The target was an archaeal NifU C-terminal domain-containing protein of the NIF FeS cluster assembly system, possibly a single domain of it: MDDDILEQYRREAAAAMEVEAQRRIAESSDLELDERLRNTSLYEIEDLVPALLARLGQVRAALDGHGGGIAVTSSEQKEDGLHLVLDLTGACLSCGAAPGTLQGVKDDLENDDEIAKISFCASLLDTFDDLGREFILAHGQVDFV

The starting design was a 77-residue minibinder: QTIRIEHLDLKELFFLQPYLLAYPEIVARRIRDEEGEWIEVTLDNGMRIYFRISGLSEEDKEKVIRLIKKMATEFPQ

In silico complex, binder last:
Amino acid sequence: MDDDILEQYRREAAAAMEVEAQRRIAESSDLELDERLRNTSLYEIEDLVPALLARLGQVRAALDGHGGGIAVTSSEQKEDGLHLVLDLTGACLSCGAAPGTLQGVKDDLENDDEIAKISFCASLLDTFDDLGREFILAHGQVDFV
Amino acid sequence: QTIRIEHLDLKELFFLQPYLLAYPEIVARRIRDEEGEWIEVTLDNGMRIYFRISGLSEEDKEKVIRLIKKMATEFPQ
């Protein structure tokens, strides 16, 4: 099958599901605070976690729906921007730390001009079974440190 | 709403994982009809997604089933 046709089916499914994801985010989030955090420089924020969550797209619905969250295990300011090492918290480790979720977090956050690189704790690989590890290594572009 | 993914591979499932996980309840079941063999995924807003698994190797079918089972709140036979 042509990859363009497969990509079209995937995009249509994602678009249909995106509307519900945004509705769930709106129900669980303070949208005014999120907008303020998105417009505040990360260098001026004491607690990065709410500001990082505000910058996530649809993947935030997956985290919120499974009682999950993110934690910053290290933050380093380099010449090209912030280099962050993240961990996932809460129930995500048992059901929501799906390999595609890590990719979504990385992609969304690296869209921010102040964030140069997102990496994840190597211990997150240990939470996947062998199939989950194979899955993310075959299809993901995520760094573990 | 009903969505059919007629040419499933593991890359498609990888991309769709975070969208599926936005739904707290995911009910999956394996079905077979005249058009083929499918995994039917029902989301808690009533949306149904059909993943065709006929045409996959038995190894790939098993991988798809294991991955969906990990996400599903219910996956009876």

The site had two main parts. One was a helical stretch of the target presenting Y9, R10, A13, M17 and R24. The other ran from small residues around A61 and G100 to the larger L131, F135 and H139. The binder's first helix spanned both, with its strands meeting target Y9, A13 and M17 and its second helix covering target L131 and F135.

All structures and changes in binding described here came from computation, not experiment. Each candidate carried one swap made on the reference, the best design up to that point.

## Candidate 1: A22W

A22W was disfavored by the calculation. Binder A22, at the end of the first helix, rested against target A61 and hydrogen-bonded through its backbone to target R24. With tryptophan, the complex could not be modelled reliably, so there were no new contacts to interpret. An indole may simply have been too large for a place occupied by a methyl group.

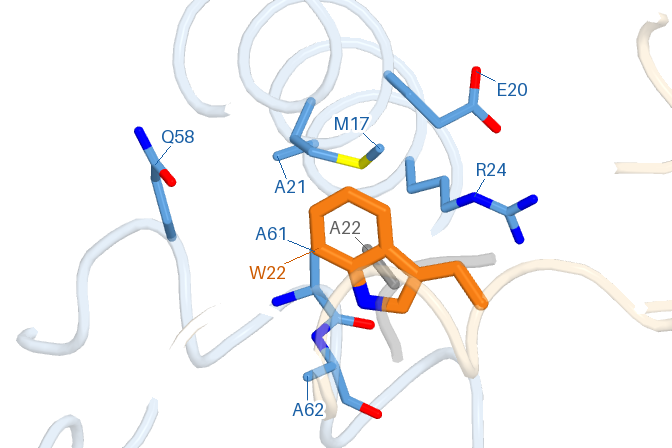
A22W near target R24, A61 and A62, with the old side chain in gray, the new one in orange and target residues in blue. Throughout, dashed lines are the polar contacts of just the one model drawn; a bond that most other predictions lack is treated as absent in the text.

## Candidate 2: R66N

R66N left predicted binding about the same and was not kept. From the second helix, binder R66 had formed salt bridges with target D129 and D130 and leaned on L131. The shorter, neutral asparagine lost both bridges and only grazed L131. These charge pairs apparently contributed little overall, as often happens where water competes for the charged groups.

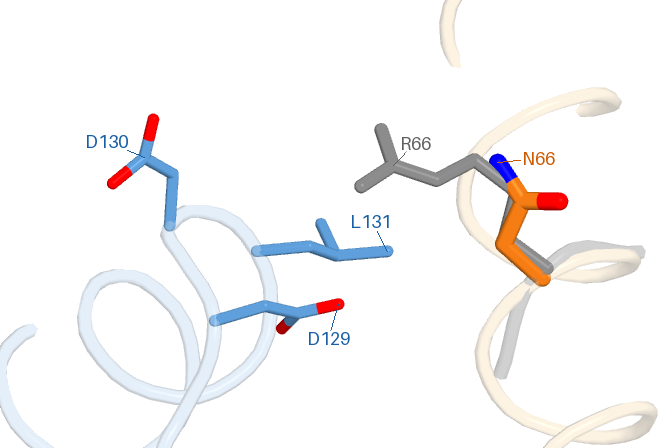
R66N beside target D129, D130 and L131.

## Candidate 3: A22R

A22R was expected to hurt badly. In place of the alanine's fit against target A61 and its backbone bond to R24, the prediction offered no dependable arrangement. Arginine would have brought a positive charge near target R24, but neutral tryptophan had also been disfavored, so size was the simpler inference for both. The starting design remained the reference.

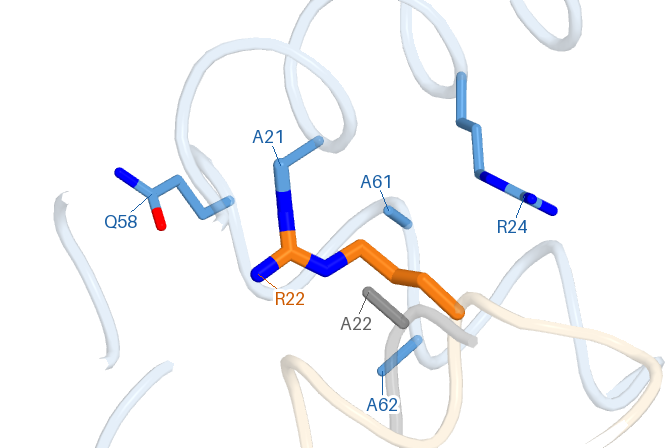
A22R among target A21, R24, Q58, A61 and A62.

## Candidate 4: L21A

The calculation strongly favored L21A, and this candidate became the reference. In the first helix, binder L21 had lain against target A62, H66 and A98. Alanine gave up that packing while preserving the backbone hydrogen bond to H66. Elsewhere, binder L10 gained contact with target F135 and H139, and binder Y23 with target R24, although binder E12 parted from target L6.

The gains at both ends of the helix suggested that leucine had propped the binder away from a better seating. A side chain can touch several target residues and still be too large for its place.

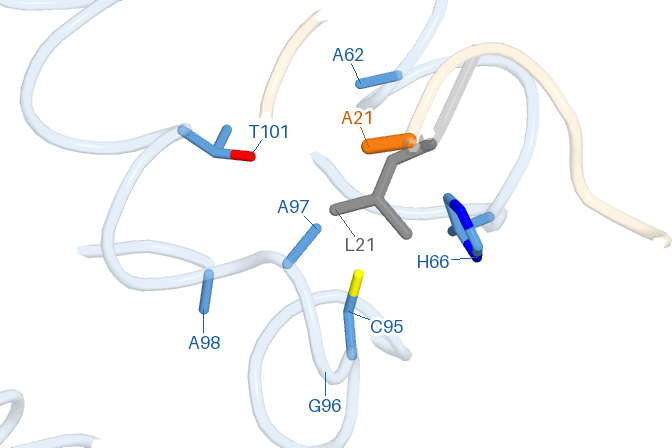
L21A facing target A62, H66 and A98.

## Candidate 5: F15H

F15H was expected to enhance affinity and was carried forward with L21A. In the reference, F15 of the binder's first helix touched target R10 and A14, whereas histidine touched only R10. The contacts alone did not explain the gain. A smaller, more polar ring may have been better suited to a position beside a charged arginine.

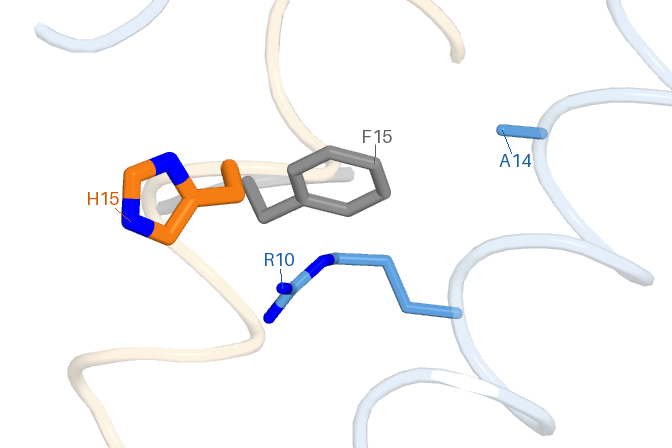
F15H next to target R10 and A14.

## Candidate 6: Q17T

The calculation was essentially indifferent to Q17T, so glutamine stayed. Binder Q17, midway along the first helix, had hydrogen-bonded to the backbone of target G96 and G100 and contacted A97 and F135. Threonine kept the G100 bond, lost the one to G96, and settled against target A98 and P99 instead. The G96 bond thus seemed dispensable, at least when the G100 bond survived and other packing was available.

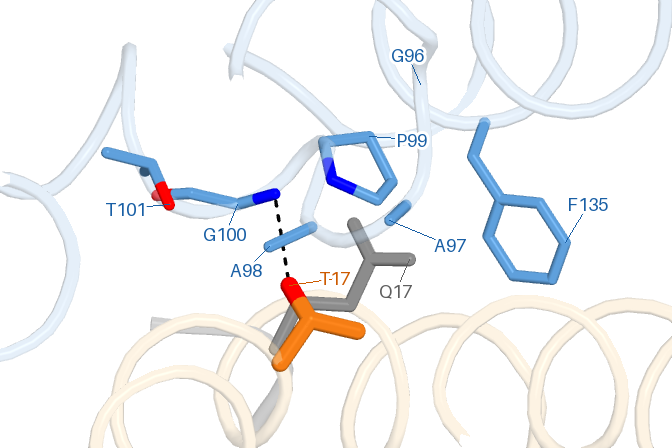
Q17T along target G96 to T101, with target F135 also shown.

## Candidate 7: Y23M

Y23M was expected to reduce affinity sharply. Binder Y23, in the loop after the first helix, lay across target M17, E20 and R24 and hydrogen-bonded to the backbone of M17. Methionine still reached target M17 and E20 and added A21, but it lost the hydrogen bond and the R24 contact. The salt bridge from binder D44 to target R24 disappeared as well. A flexible thioether was probably a poor substitute for a flat ring tipped with a hydroxyl.

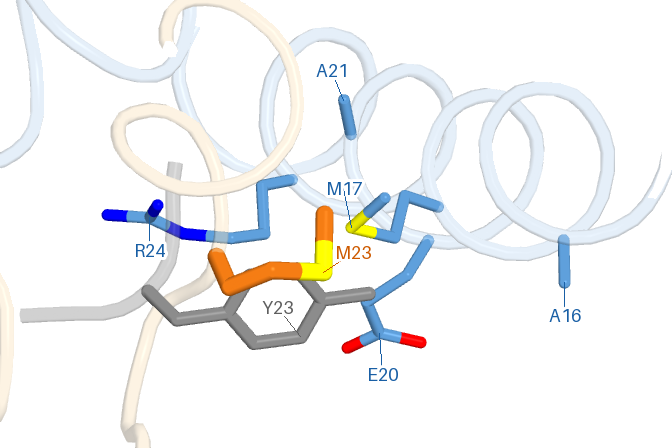
Y23M against target M17, E20, A21 and R24.

## Candidate 8: P18Y

P18Y was heavily disfavored by the calculation. The compact proline in the first helix had sat on target G100, where the absence of a side chain allows a close approach. Tyrosine instead contacted target Q58, V59 and G104, with a backbone hydrogen bond to Q58. Meanwhile binder L10 lost target H139, binder L13 lost target F135, and binder E6 lost target Y9. The large ring seemed to have won local contacts at the expense of the wider fit.

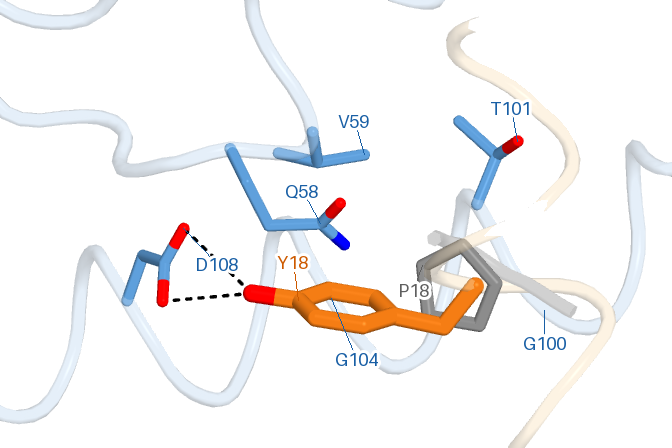
P18Y with target Q58, V59, G100 and G104.

## Candidate 9: K11L

K11L was expected to hurt. Binder K11, early in the first helix, only brushed target H139, and leucine made firmer contact with it. That added packing did not account for the result. Replacing a charged, readily hydrated side chain with a hydrophobic one may have carried a cost at the edge of the site.

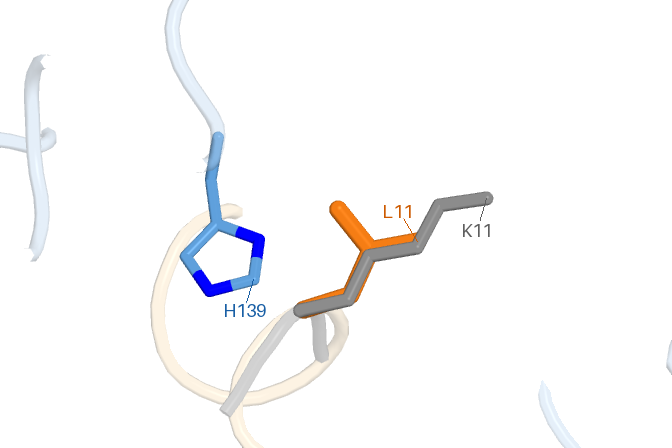
K11L beside target H139.

## Candidate 10: K70T

The calculation disfavored K70T. From the second helix, binder K70 had extended along target G96 and formed a salt bridge with D129, while threonine made no lasting contact with the target. Binder Q17 also lost its hydrogen bond to target G96 and its packing against A97 and G100. Binder R66 picked up a bridge to target D129 without rescuing the candidate, which suggested that the lysine's reach toward the G96 loop mattered in addition to its charge.

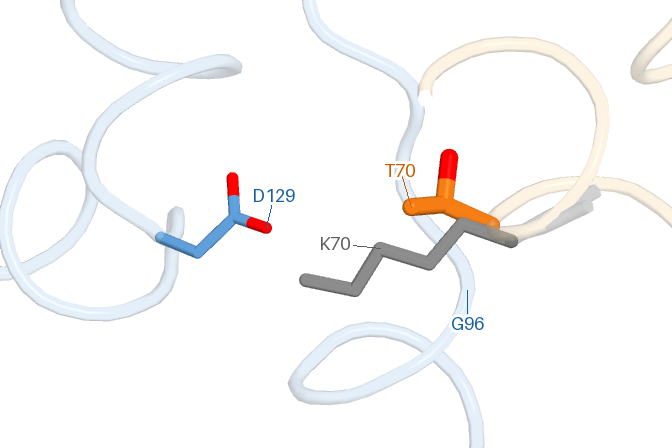
K70T near target G96 and D129.

## Candidate 11: I49W

A large reduction in affinity was expected from I49W. Binder I49, on the fourth strand, was one of several hydrophobic residues gathered around target M17. Tryptophan kept that contact and added target A13, but binder L43 lost its contact with M17, and binder Y23 lost its hydrogen bond to the same residue's backbone. The indole probably crowded a cluster that was already well filled.

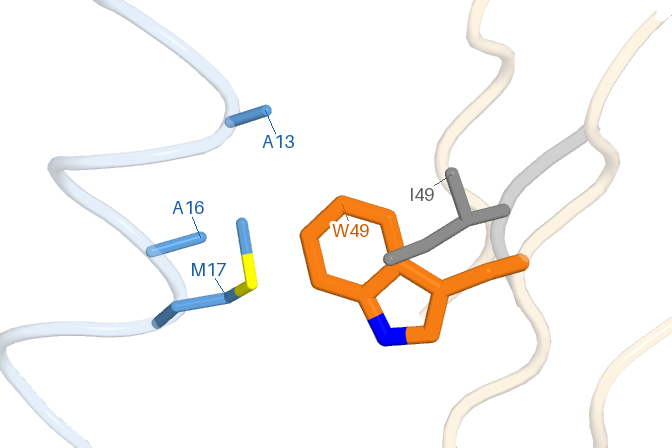
I49W opposite target A13, A16 and M17.

## Candidate 12: E6P

E6P was expected to help, and it joined L21A and F15H in the reference. Binder E6, in the loop before the first helix, had touched target Y9. Proline held that contact and also reached target M1. Its nonpolar ring is a good partner for aromatic and methionine side chains, and its restricted backbone may have steadied the loop. Either effect could have produced the gain.

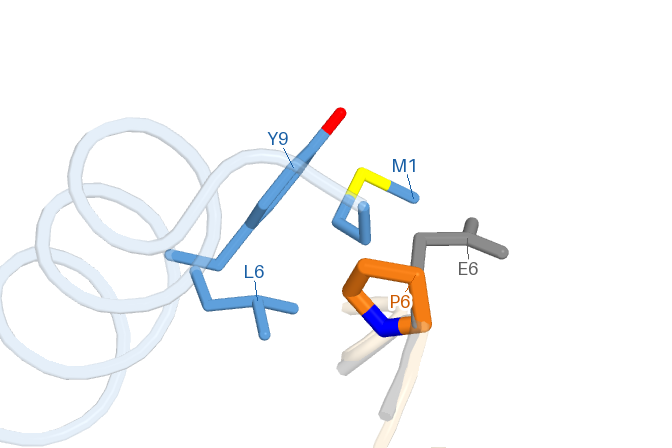
E6P near target M1, L6 and Y9.

## Candidate 13: E12L

Predicted affinity hardly moved with E12L, and the swap was not adopted. Binder E12, in the first helix, had lain against target R10 and formed a salt bridge with it. Leucine gave up the charge pair but contacted both Y9 and R10 of the target. Nearby contacts were reshuffled, with binder I5 gaining target A13 and binder P6 losing target M1. New nonpolar packing appeared roughly to offset what was lost.

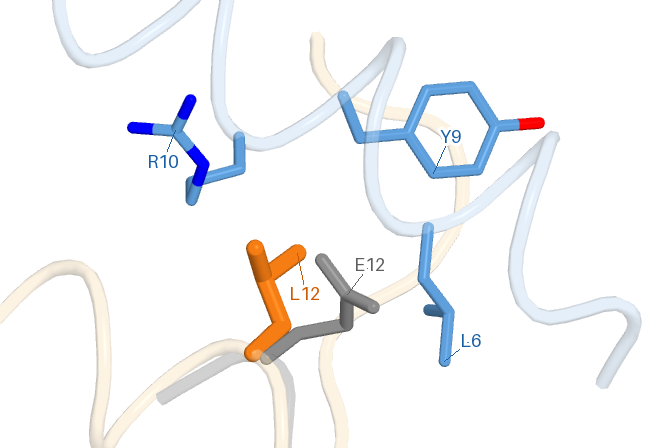
E12L alongside target L6, Y9 and R10.

## Candidate 14: Y23M

Y23M, now made on the reference containing E6P, was again strongly disfavored by the calculation. As before, methionine touched target M17, E20 and A21 but lacked the tyrosine's R24 contact and its hydrogen bond to the M17 backbone. Farther away, binder L10 lost target H139 and binder Q17 lost its bond to target G96. The recurrence of the same local losses in two backgrounds pointed to them as the likely cause.

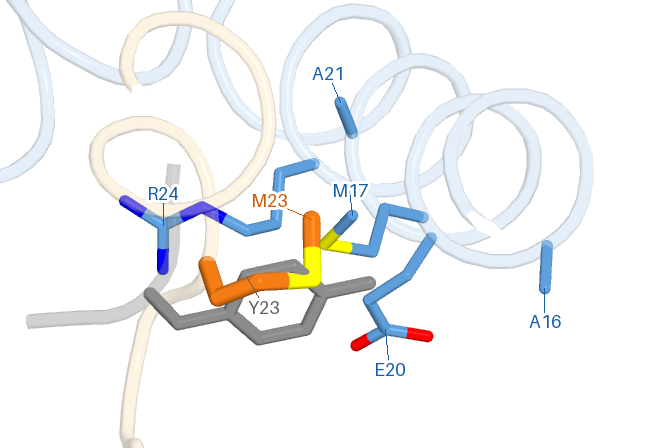
Y23M with target A16, M17, E20, A21 and R24.

## Candidate 15: L67F

L67F was expected to hurt considerably. Binder L67, on the second helix, had spanned target L131 and F135. Phenylalanine touched only F135, and binder Q17 lost its own contact with that residue. Although both side chains were hydrophobic, the branched leucine seemed to fit between the two target residues in a way that a flat, rigid ring could not.

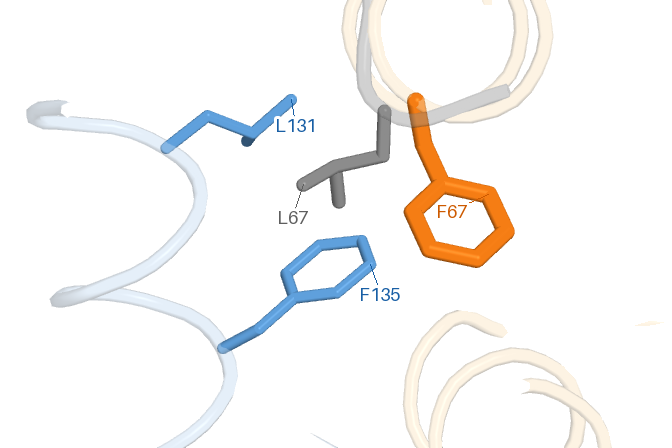
L67F facing target L131 and F135.

## Candidate 16: L20F

L20F was disfavored by the calculation. At this first-helix position, leucine and phenylalanine both rested on target M17, so the direct contact gave no explanation. Elsewhere the helix gained contacts with target L6, A14 and E18, while binder P6 and H7 lost target M1 and L6, respectively. The larger ring may have nudged the binder out of its preferred position.

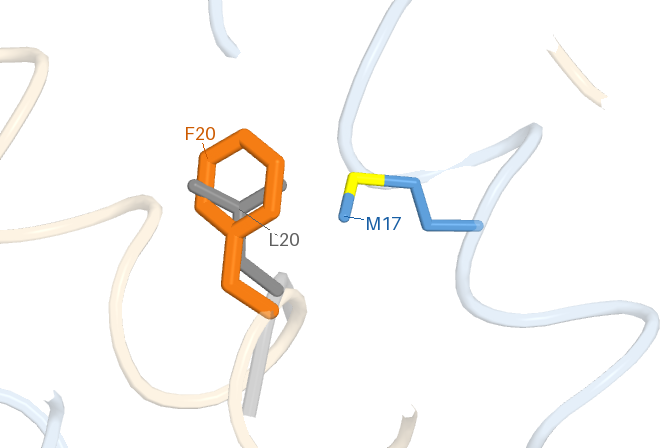
L20F against target M17.

## Candidate 17: Y23W

Y23W was expected to reduce affinity, though less severely than Y23M. Tryptophan preserved the loop tyrosine's packing against target M17, E20 and R24. It did not reproduce the hydrogen bond to the M17 backbone, and binder A22 lost its backbone bond to target R24. Taken together, the swaps at this position suggested that an aromatic face supplied part of the benefit, and that tyrosine's size and hydroxyl supplied the rest.

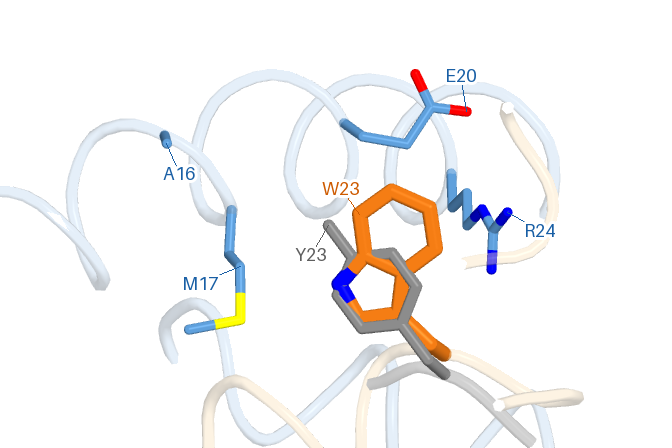
Y23W across from target M17, E20 and R24.

## Candidate 18: Q17W

The calculation disfavored Q17W, leaving the reference unchanged. Like the glutamine in the first helix, tryptophan contacted target A97, G100 and F135, but it exchanged the hydrogen bonds to the G96 and G100 backbone for one to A97. Binder F14 also lost target P99 and G100, and binder L10 lost target F135. Since the smaller threonine had kept the G100 bond and been tolerated, the penalty probably arose from losing that bond, from displacing neighbors, or from both.

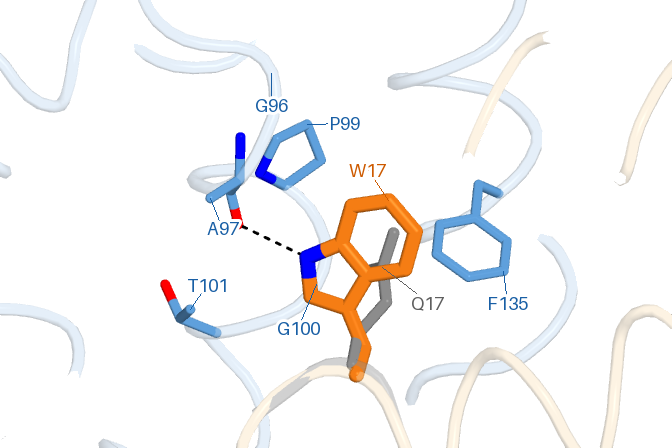
Q17W among target G96, A97, P99, G100 and F135.

## The resulting design

The best design was candidate 12, which combined E6P, F15H and L21A. The calculation favored it over the start by a wide margin, and its interface was predicted with confidence.

Its sequence was: QTIRIPHLDLKELFHLQPYLAAYPEIVARRIRDEEGEWIEVTLDNGMRIYFRISGLSEEDKEKVIRLIKKMATEFPQ

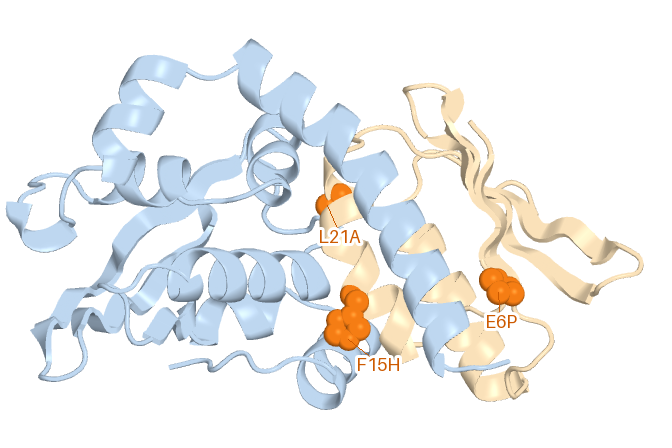
The whole final complex, with the target in pale blue, the binder in pale orange, and the side chains from E6P, F15H and L21A as orange spheres.

## What the target wanted from a binder

The predictions favored a first helix lying close against the target, with small residues where it passed target G100, A61 and A62: proline at binder position 18 and alanines at 21 and 22. Binder position 17 suited a modest polar side chain able to hydrogen-bond to the backbone of target G100, either glutamine or threonine. Binder F14 made broad contact around target P99, F135 and H139, although no swap tested its importance.

Around target M17, the favored arrangement was aliphatic packing from binder L20 and I49, with binder Y23 contributing both a ring and a hydrogen bond. On the second helix, the predictions preferred L67 against target L131 and F135, and the long, positive K70 toward target G96 and D129. Toward the edges, they preferred proline at binder position 6, lysine at 11 and histidine at 15, while the salt bridges of binder E12 and R66 could each be given up with little change.

The main thing to avoid was added bulk. Larger side chains at binder positions 17, 18, 20, 22, 23, 49 and 67 were all disfavored, even when they made new contacts, and the largest predicted gain came from trimming a leucine to alanine.